# Fitting a nanobody to a reverse transcriptase-like protein

A surface that mixes greasy and polar side chains poses a double problem. A binder has to cover the hydrocarbon closely enough to exclude water, without stranding polar groups that water had satisfied. Such a surface, largely helical, was the site here, on a reverse transcriptase-like protein from a Nitrospirota bacterium.

Target sequence: MSKNLLIYASGWENRAGKAIVKIRIKDEDNLRLLRYINETIDAKDRMEAEYEAFIHGLFNAYTLQAERVRFIFDNKEVVDLFNSKRIKNKLLKPMQDQVKKLIMGFKEVKVEYLEPIQEEVALAG

The binder was a nanobody of 114 residues.

Starting sequence: QVQLVESGGGLVQAGGSLRLSCAASGSTSSIIIMGWYRQAPGKQRELVAAILRSGLIYYADSVKGRFTLSRDNAKNTVYLQMNSLKPEDTAVYYCNVFADGWYWGQGTQVTVSS

Predicted structure:
């Protein structure tokens, strides 16, 4: 059976020059959690961490044989950058190129921003 | 284009170990993902383990703790160390690479007898 996935993704730098990549992958129809990734990586800034989350999420969607993927980010810049297709800078360009190649493996990839209102029931991130 | 050569399969008793290798050649600088799939008779091909260019690794739940994926960048080769093998690990194991598209090896048979 083909799958439509809902993926919450965030990358967050911390004090040690490291970043945390958190990804929750859900079945879009019933919202059942299919995978949870929480990994610490080396990253220069938040945008690099966000793109690592993006790439890891796309890879996991592929391994789940997804046809359509909806990404939800808590960072508007990632969403705007993806939708505009502009190159951020020379350092981020390789990751942007990797995302471009990976999305070709799906029928559809949508990227949306989740605007936190109260943060009482926040996306982990 | 990318060409893939798998090796290291064979027959082993339950509880045993095997190490699979997959060497990539050709346009290897474009590789983003390297990994292993397996397919048992009458079953769908399933992902076993994969490594992204960044070094992030995925393992299927059925093999976590028993299989270890590693990469030698100088040789453009990935290795799958398979420990504590079970009869249900019996399958053809395929090397798989994503670059400008998906590339597949011809497969290597792993048979685990009880």

Residues are numbered sequentially along each chain, not by an antibody convention. Every structure was predicted, and every binding outcome was computed from those structures rather than measured.

In the starting model, the binder's Ile33 in CDR1, along with Ala50, Leu52 and Tyr58 in CDR2, gathered around target Phe59. Binder Tyr37 in the framework and Trp102 in CDR3 met target Tyr62, while binder Ile32 and Phe98 reached a second helix carrying the target's Gln98, Lys101 and Leu102.

## Ile33→Arg

Between Ile33→Arg and the starting design, the predicted advantage lay heavily with the start. Isoleucine had rested against target Phe59, but with arginine the binder could not be placed reliably. A long, charged side chain probably suited this nonpolar contact poorly, since burying a charge means stripping away its water.

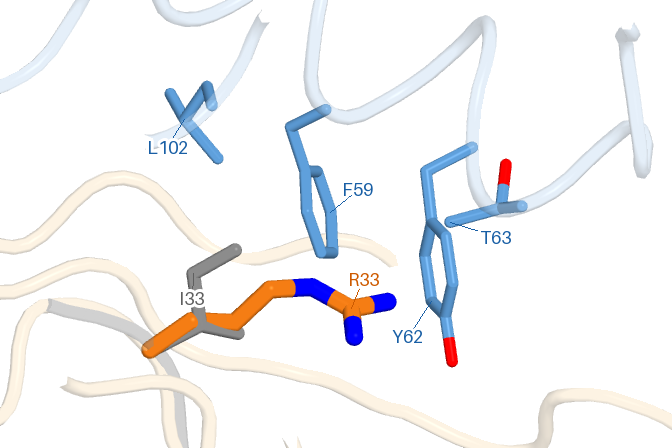
Ile33→Arg laid onto the earlier pose near target Phe59, Tyr62, Thr63 and Leu102, with the old side chain gray, the new one orange and target residues blue. Only one of the repeated predictions is pictured each time, with dashes for its possible hydrogen bonds; the discussion ignores those that don't recur across predictions.

## Leu52→Phe + Arg53→Tyr + Phe98→Leu

Carrying Leu52→Phe + Arg53→Tyr + Phe98→Leu, the binder was predicted to bind much like the starting design. In a shifted pose, its Phe52 kept leucine's contacts with target Ile55 and Phe59 and added Gln98 and Leu102. Binder Tyr53 lay against target Gln98, which arginine had only grazed, while binder Leu98 traded target Lys101 and Leu102 for Gly105. Gains and losses may have cancelled, and the set was not kept.

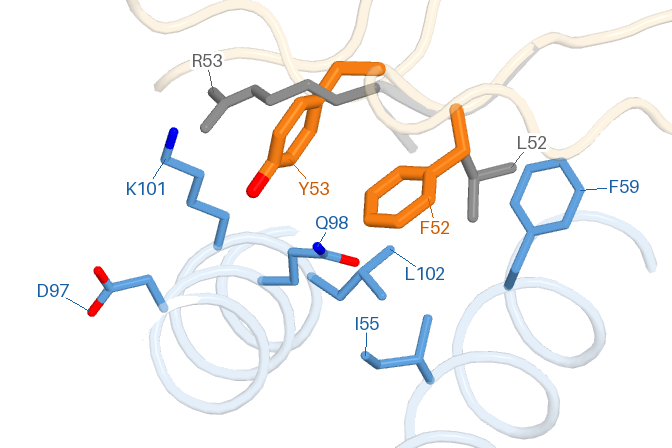
Leu52→Phe and Arg53→Tyr near target Ile55, Phe59, Gln98 and Leu102, with the old binder laid onto the new pose.

## Ala50→Ile

The Ala50→Ile variant was predicted to bind far worse than the start. Alanine's methyl group in CDR2 had touched target Phe59, and the isoleucine version gave no trustworthy complex. Both side chains are hydrophobic, so crowding was the likelier problem.

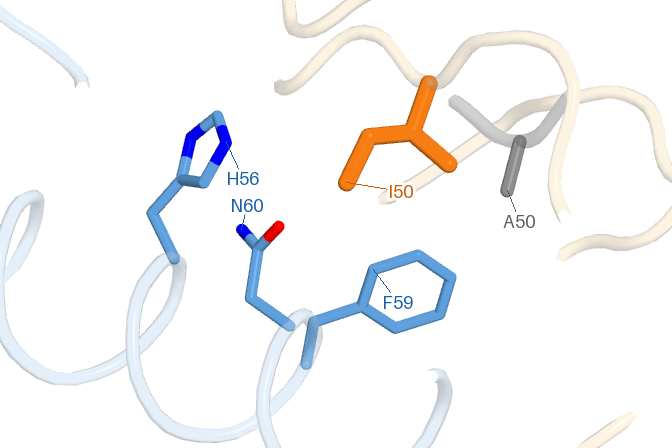
Ala50→Ile beside target His56, Phe59 and Asn60.

## Ile32→Thr + Ala50→Trp + Tyr58→Trp

Together, Ile32→Thr + Ala50→Trp + Tyr58→Trp lowered predicted affinity relative to the start. The binding mode became uncertain, leaving no new contacts to interpret. The original binder residues at 50 and 58 had both touched target Phe59, and Ile32 had met target Gln98 and Lys101. Two bulky indoles may have overcrowded Phe59, though no single substitution could be blamed.

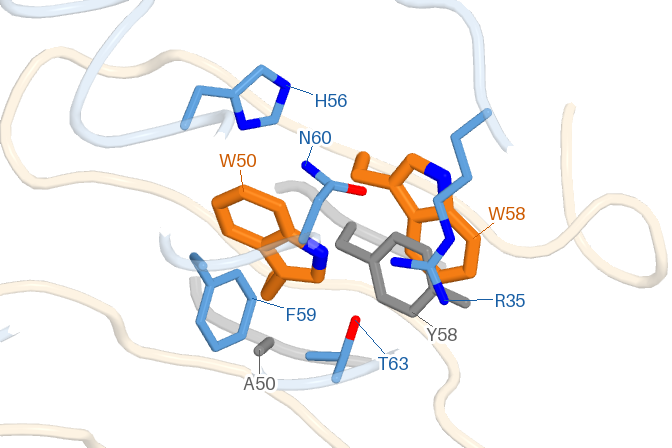
Ala50→Trp and Tyr58→Trp near target Arg35, His56, Phe59 and Asn60.

## Ala50→Gly

Introducing Ala50→Gly left predicted affinity about the same, and alanine stayed. Without the methyl group, the position only brushed target Phe59. That contact apparently contributed little, which suggested that binder residue 50 mainly had to leave room for the target's ring.

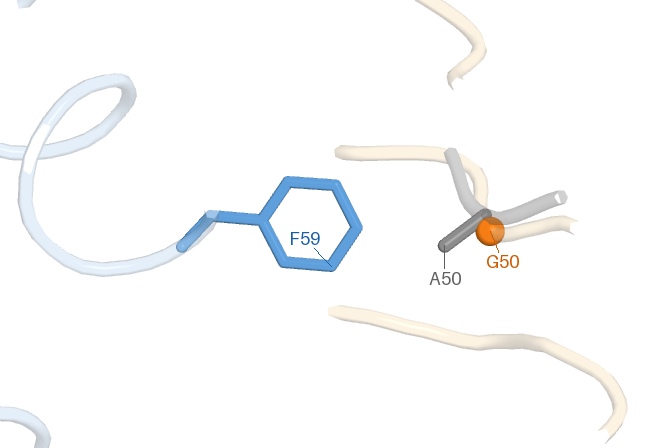
Ala50→Gly beside target Phe59.

## Ile33→Ala + Tyr58→Phe + Phe98→Leu

Set against Ile33→Ala + Tyr58→Phe + Phe98→Leu, the starting design held the predicted advantage. No dependable pose emerged for the variant. It shortened binder side chains that had met target Phe59, Lys101 and Leu102, and removed the hydroxyl from binder Tyr58, which had hydrogen-bonded to target Arg35. Any of these losses could have mattered.

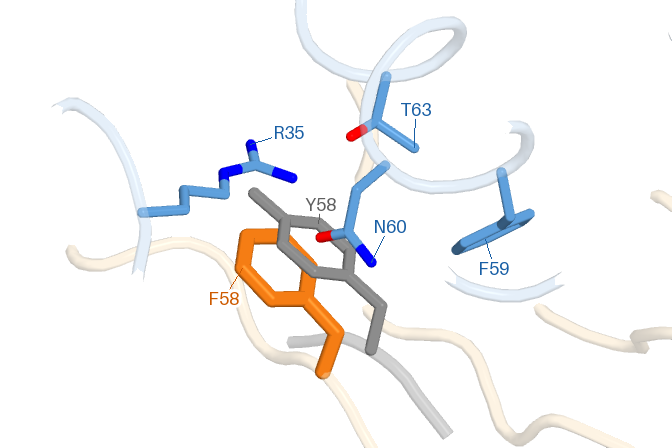
Tyr58→Phe near target Arg35, Phe59, Asn60 and Thr63.

## Ile33→Tyr + Leu52→Phe + Phe98→Tyr

With Ile33→Tyr + Leu52→Phe + Phe98→Tyr, the binder was expected to bind far worse than the start, and its placement was unresolved. Rings replaced two aliphatic binder residues that had touched target Phe59, and a hydroxyl was added to the ring that had met target Lys101 and Leu102. Phenylalanine at 52 had been tolerated in another combination, so suspicion fell more on the tyrosines.

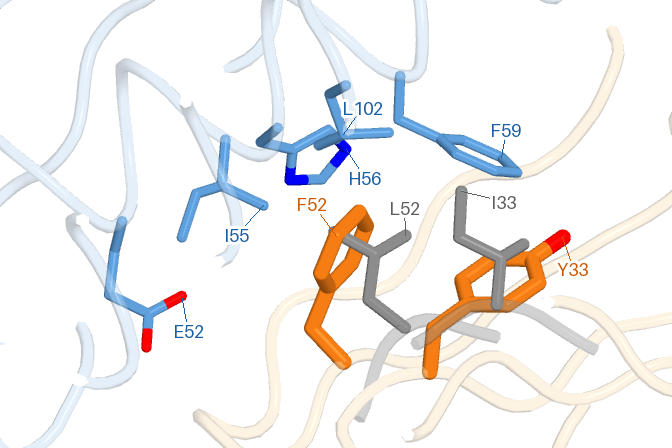
Ile33→Tyr and Leu52→Phe near target Ile55, His56, Phe59 and Leu102.

## Arg53→Gln

The Arg53→Gln variant bound better than the start in the predictions and became the best design so far. In CDR2, arginine had skimmed target Gln98, and glutamine made only light contact with Gln98 and Lys101. Removing a positive charge near that lysine may have helped.

The pose also moved. Binder Ile33 gained target Tyr62, and binder Leu52 exchanged target Ile55 for Leu102, while binder Tyr58 lost its hydrogen bond to target Arg35. The benefit could not be tied to one contact.

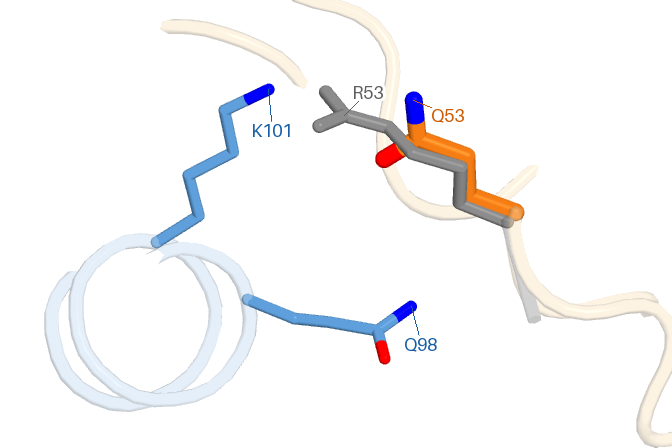
Arg53→Gln near target Gln98 and Lys101, with the old binder laid onto the new pose.

## Ile33→Val

Ile33→Val lowered predicted affinity compared with the best design so far. Isoleucine now spanned target Phe59, Tyr62 and Leu102, whereas valine, one carbon shorter, reached only the first two. Binder Leu52 also lost target Leu102, although binder Phe98 picked it up. Valine probably underfilled this hydrophobic space.

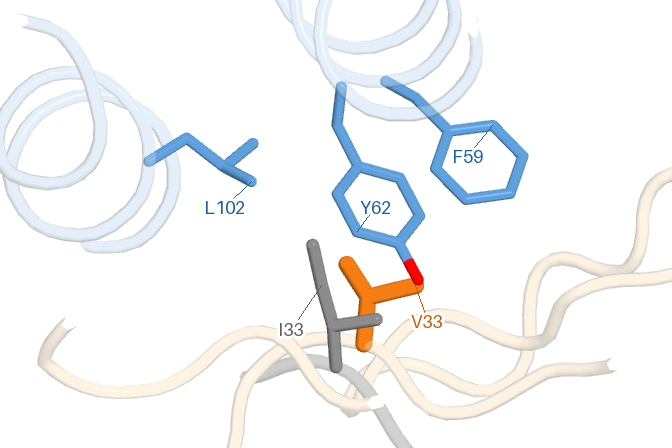
Ile33→Val among target Phe59, Tyr62 and Leu102.

## Ile32→Tyr + Ile57→Glu + Phe98→Leu

Introducing Ile32→Tyr + Ile57→Glu + Phe98→Leu increased predicted affinity, and all three were carried forward. Binder Tyr32 lay against target Gln98 and Lys101, where isoleucine had met Lys101 and Leu102. An aromatic face can cover the methylene groups of such long polar side chains while leaving their tips in water.

Binder Leu98 settled on target Leu102, where phenylalanine had met Met104 and Gly105, and binder Leu52 regained target Ile55. Binder residue 57 hardly reached target Phe59 before or after. This variant alone could not divide the credit.

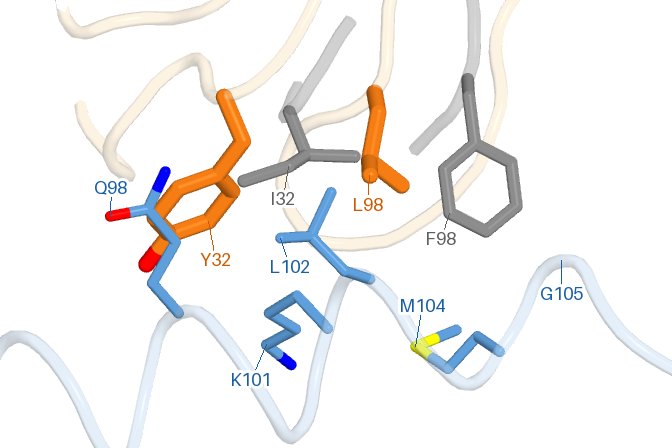
Ile32→Tyr and Phe98→Leu near target Gln98, Lys101, Leu102, Met104 and Gly105.

## Ser54→His

Comparing Ser54→His with the best design so far, the predicted advantage went to the existing design. Serine in CDR2 had made glancing contact with target His56. Histidine formed a hydrogen bond to target Gln98, but binder Leu52 lost target Ile55. A new hydrogen bond often just replaces one made with water, and this one may not have repaid the lost packing.

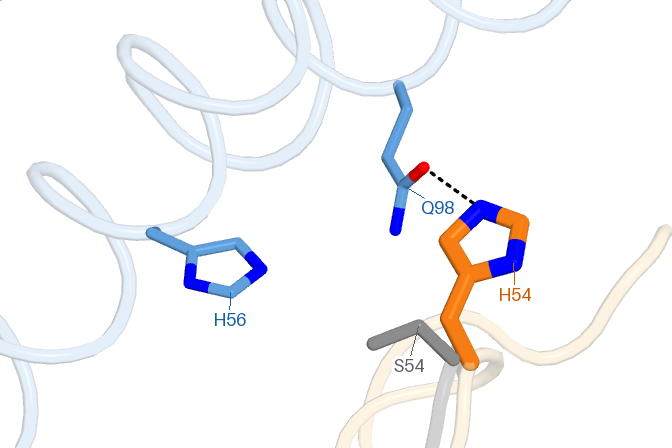
Ser54→His near target His56 and Gln98.

## Ile33→Met

Carrying Ile33→Met, the binder was predicted to bind worse than the best design so far. Like valine, methionine kept target Phe59 and Tyr62 but missed Leu102. Contacts from binder Leu52 to target Ile55 and from binder Tyr58 to target Arg35 also disappeared. A flexible, unbranched chain apparently could not reproduce isoleucine's shape, despite being longer.

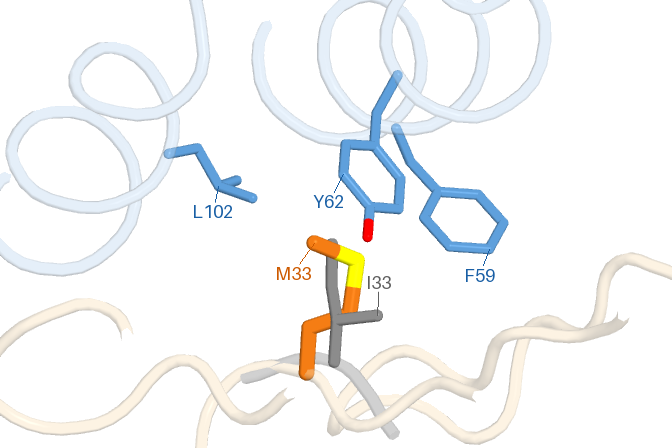
Ile33→Met among target Phe59, Tyr62 and Leu102.

## Leu56→Phe

The Leu56→Phe variant was modelled to bind better and became the best design so far. Leucine in CDR2 had touched target His56 and Phe59. Phenylalanine kept His56 and reached the target's strand residues Glu39 and Ile41, so the larger ring plausibly helped by covering surface beyond the helix.

As the pose shifted, binder Leu47 gained target Phe59, binder Leu52 gained target His56, and binder Gln53 hydrogen-bonded to target Gln98. In exchange, binder Ile33 gave up target Tyr62 and Leu102, and binder Tyr37 lost its hydrogen bond to target Tyr62.

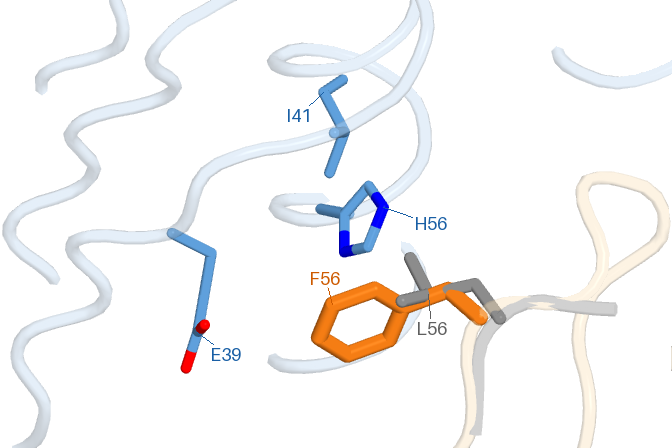
Leu56→Phe near target Glu39, Ile41 and His56, with the old binder laid onto the new pose.

## Leu98→Val

The effect of Leu98→Val was to lower predicted affinity, so leucine stayed. It had reached from CDR3 to target Lys101 and Leu102, while the shorter valine met Tyr62 and Leu102. Binder Gln53 and Tyr58 lost hydrogen bonds to target Gln98 and His56, respectively. Leucine's extra reach may have helped to seat the neighboring loops.

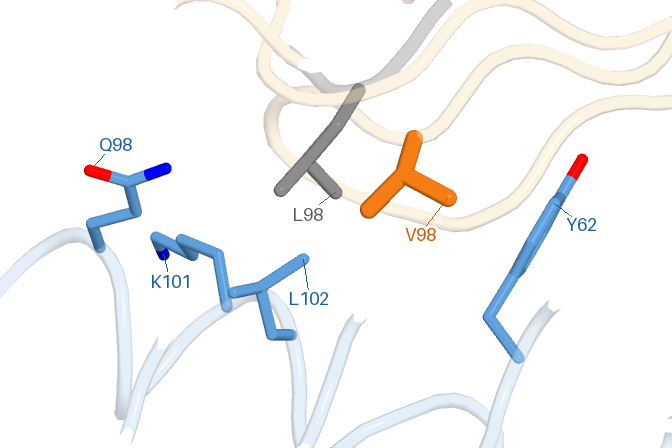
Leu98→Val near target Tyr62, Gln98, Lys101 and Leu102.

## Ile33→Phe

Introducing Ile33→Phe sharply decreased predicted affinity against the best design so far. Isoleucine's only close partner was now target Phe59, yet replacing it with a ring left no credible pose. Together with the arginine, valine and methionine results, this pointed to a demand for shape as well as hydrophobicity.

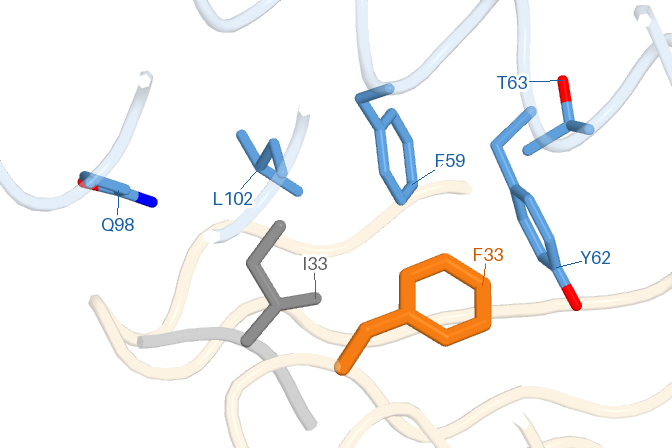
Ile33→Phe near target Phe59, Tyr62 and Leu102.

## Tyr32→Ile

Between Tyr32→Ile and the best design so far, the predictions strongly favored keeping tyrosine. The restored isoleucine touched target Gln98 and Leu102 but let go of Lys101. The pose shifted, undoing the contacts that binder Leu47, Leu52 and Gln53 had gained with Leu56→Phe. This reversal isolated position 32 and suggested that, in this background, its ring helped hold the whole binder in register.

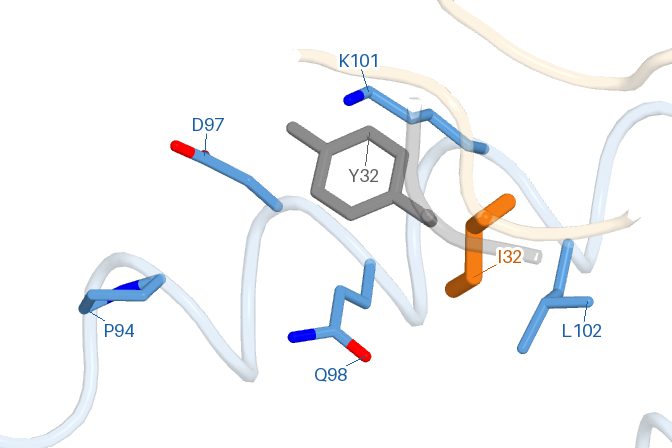
Tyr32→Ile near target Gln98, Lys101 and Leu102.

## Tyr32→Trp

With Tyr32→Trp, the binder was expected to bind about as well as the best design so far, and tyrosine was retained. The indole kept target Gln98 and Lys101 and added Pro94 and Asp97, while binder Gln53 lost its hydrogen bond to target Gln98. Either ring seemed adequate, and the wider coverage brought no net gain.

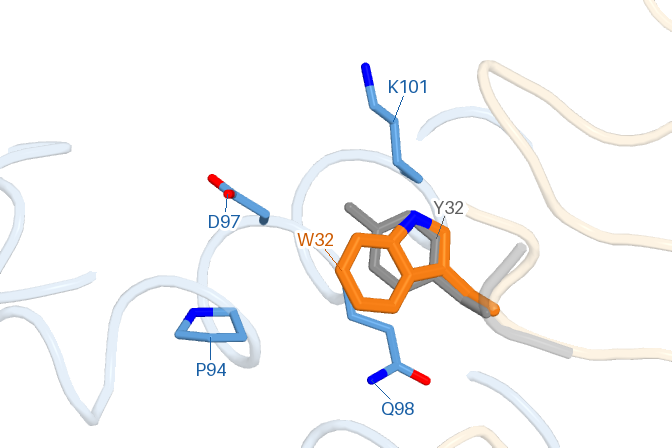
Tyr32→Trp near target Pro94, Asp97, Gln98 and Lys101.

## Tyr32→Trp + Tyr58→His + Asp100→Tyr

The Tyr32→Trp + Tyr58→His + Asp100→Tyr variant was predicted to bind far worse than the best design so far. Binder Tyr58 had hydrogen-bonded to target His56 and Asn60, whereas histidine bonded to Arg35 in a shifted pose. Binder Tyr100 in CDR3 pressed against target Lys101 and Met104, which aspartate had scarcely reached, and binder Trp32 met target Gln98, Lys101 and Leu102. Since tryptophan alone had been tolerated, the loss probably involved position 58, position 100 or both.

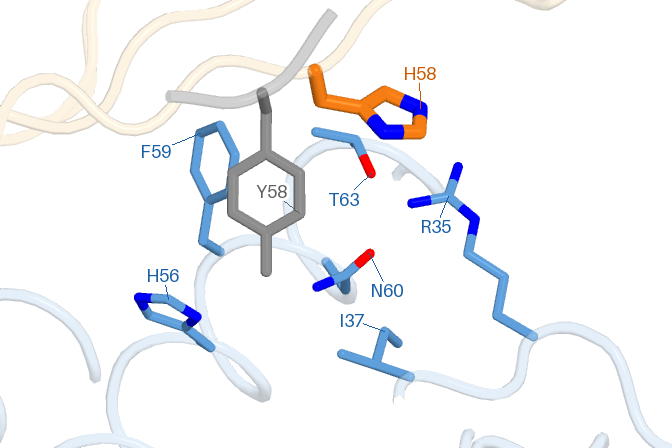
Tyr58→His near target Arg35, His56, Phe59 and Asn60.

## What this target wants from a binder

The best design overall carried Ile32→Tyr + Arg53→Gln + Leu56→Phe + Ile57→Glu + Phe98→Leu. It was predicted to bind far better than the start, with a confidently modelled interface.

Final sequence: QVQLVESGGGLVQAGGSLRLSCAASGSTSSIYIMGWYRQAPGKQRELVAAILQSGFEYYADSVKGRFTLSRDNAKNTVYLQMNSLKPEDTAVYYCNVLADGWYWGQGTQVTVSS

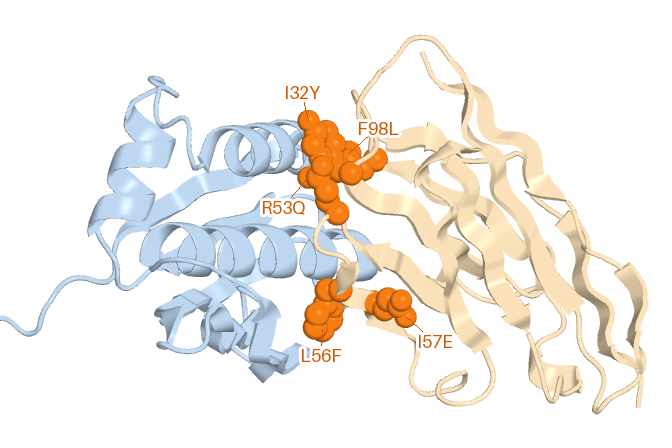
The final complex, with the target pale blue, the binder pale orange and side chains that differ from the start as orange spheres.

The predictions favored a close hydrophobic fit around target Phe59, supplied by binder Ile33, Leu47, Ala50, Leu52, Tyr58 and Trp102. Isoleucine outperformed every replacement tried at 33, and position 50 did best with alanine or glycine. Tyr58 also hydrogen-bonded to target His56 and Asn60. Every variant replacing it fared worse, though always with other substitutions present.

Around that center, the predictions favored aromatic binder residues: tyrosine or tryptophan at 32 over target Gln98 and Lys101, and phenylalanine at 56 against target Glu39, Ile41 and His56. They preferred neutral glutamine to arginine at binder position 53, and leucine to valine at 98, facing target Lys101 and Leu102. Glu57 was never shown to contribute on its own.

The predictions argued against charge or rings at binder position 33, bulk at 50, isoleucine in place of the ring at 32, and histidine at 54, where a hydrogen bond came at the expense of packing.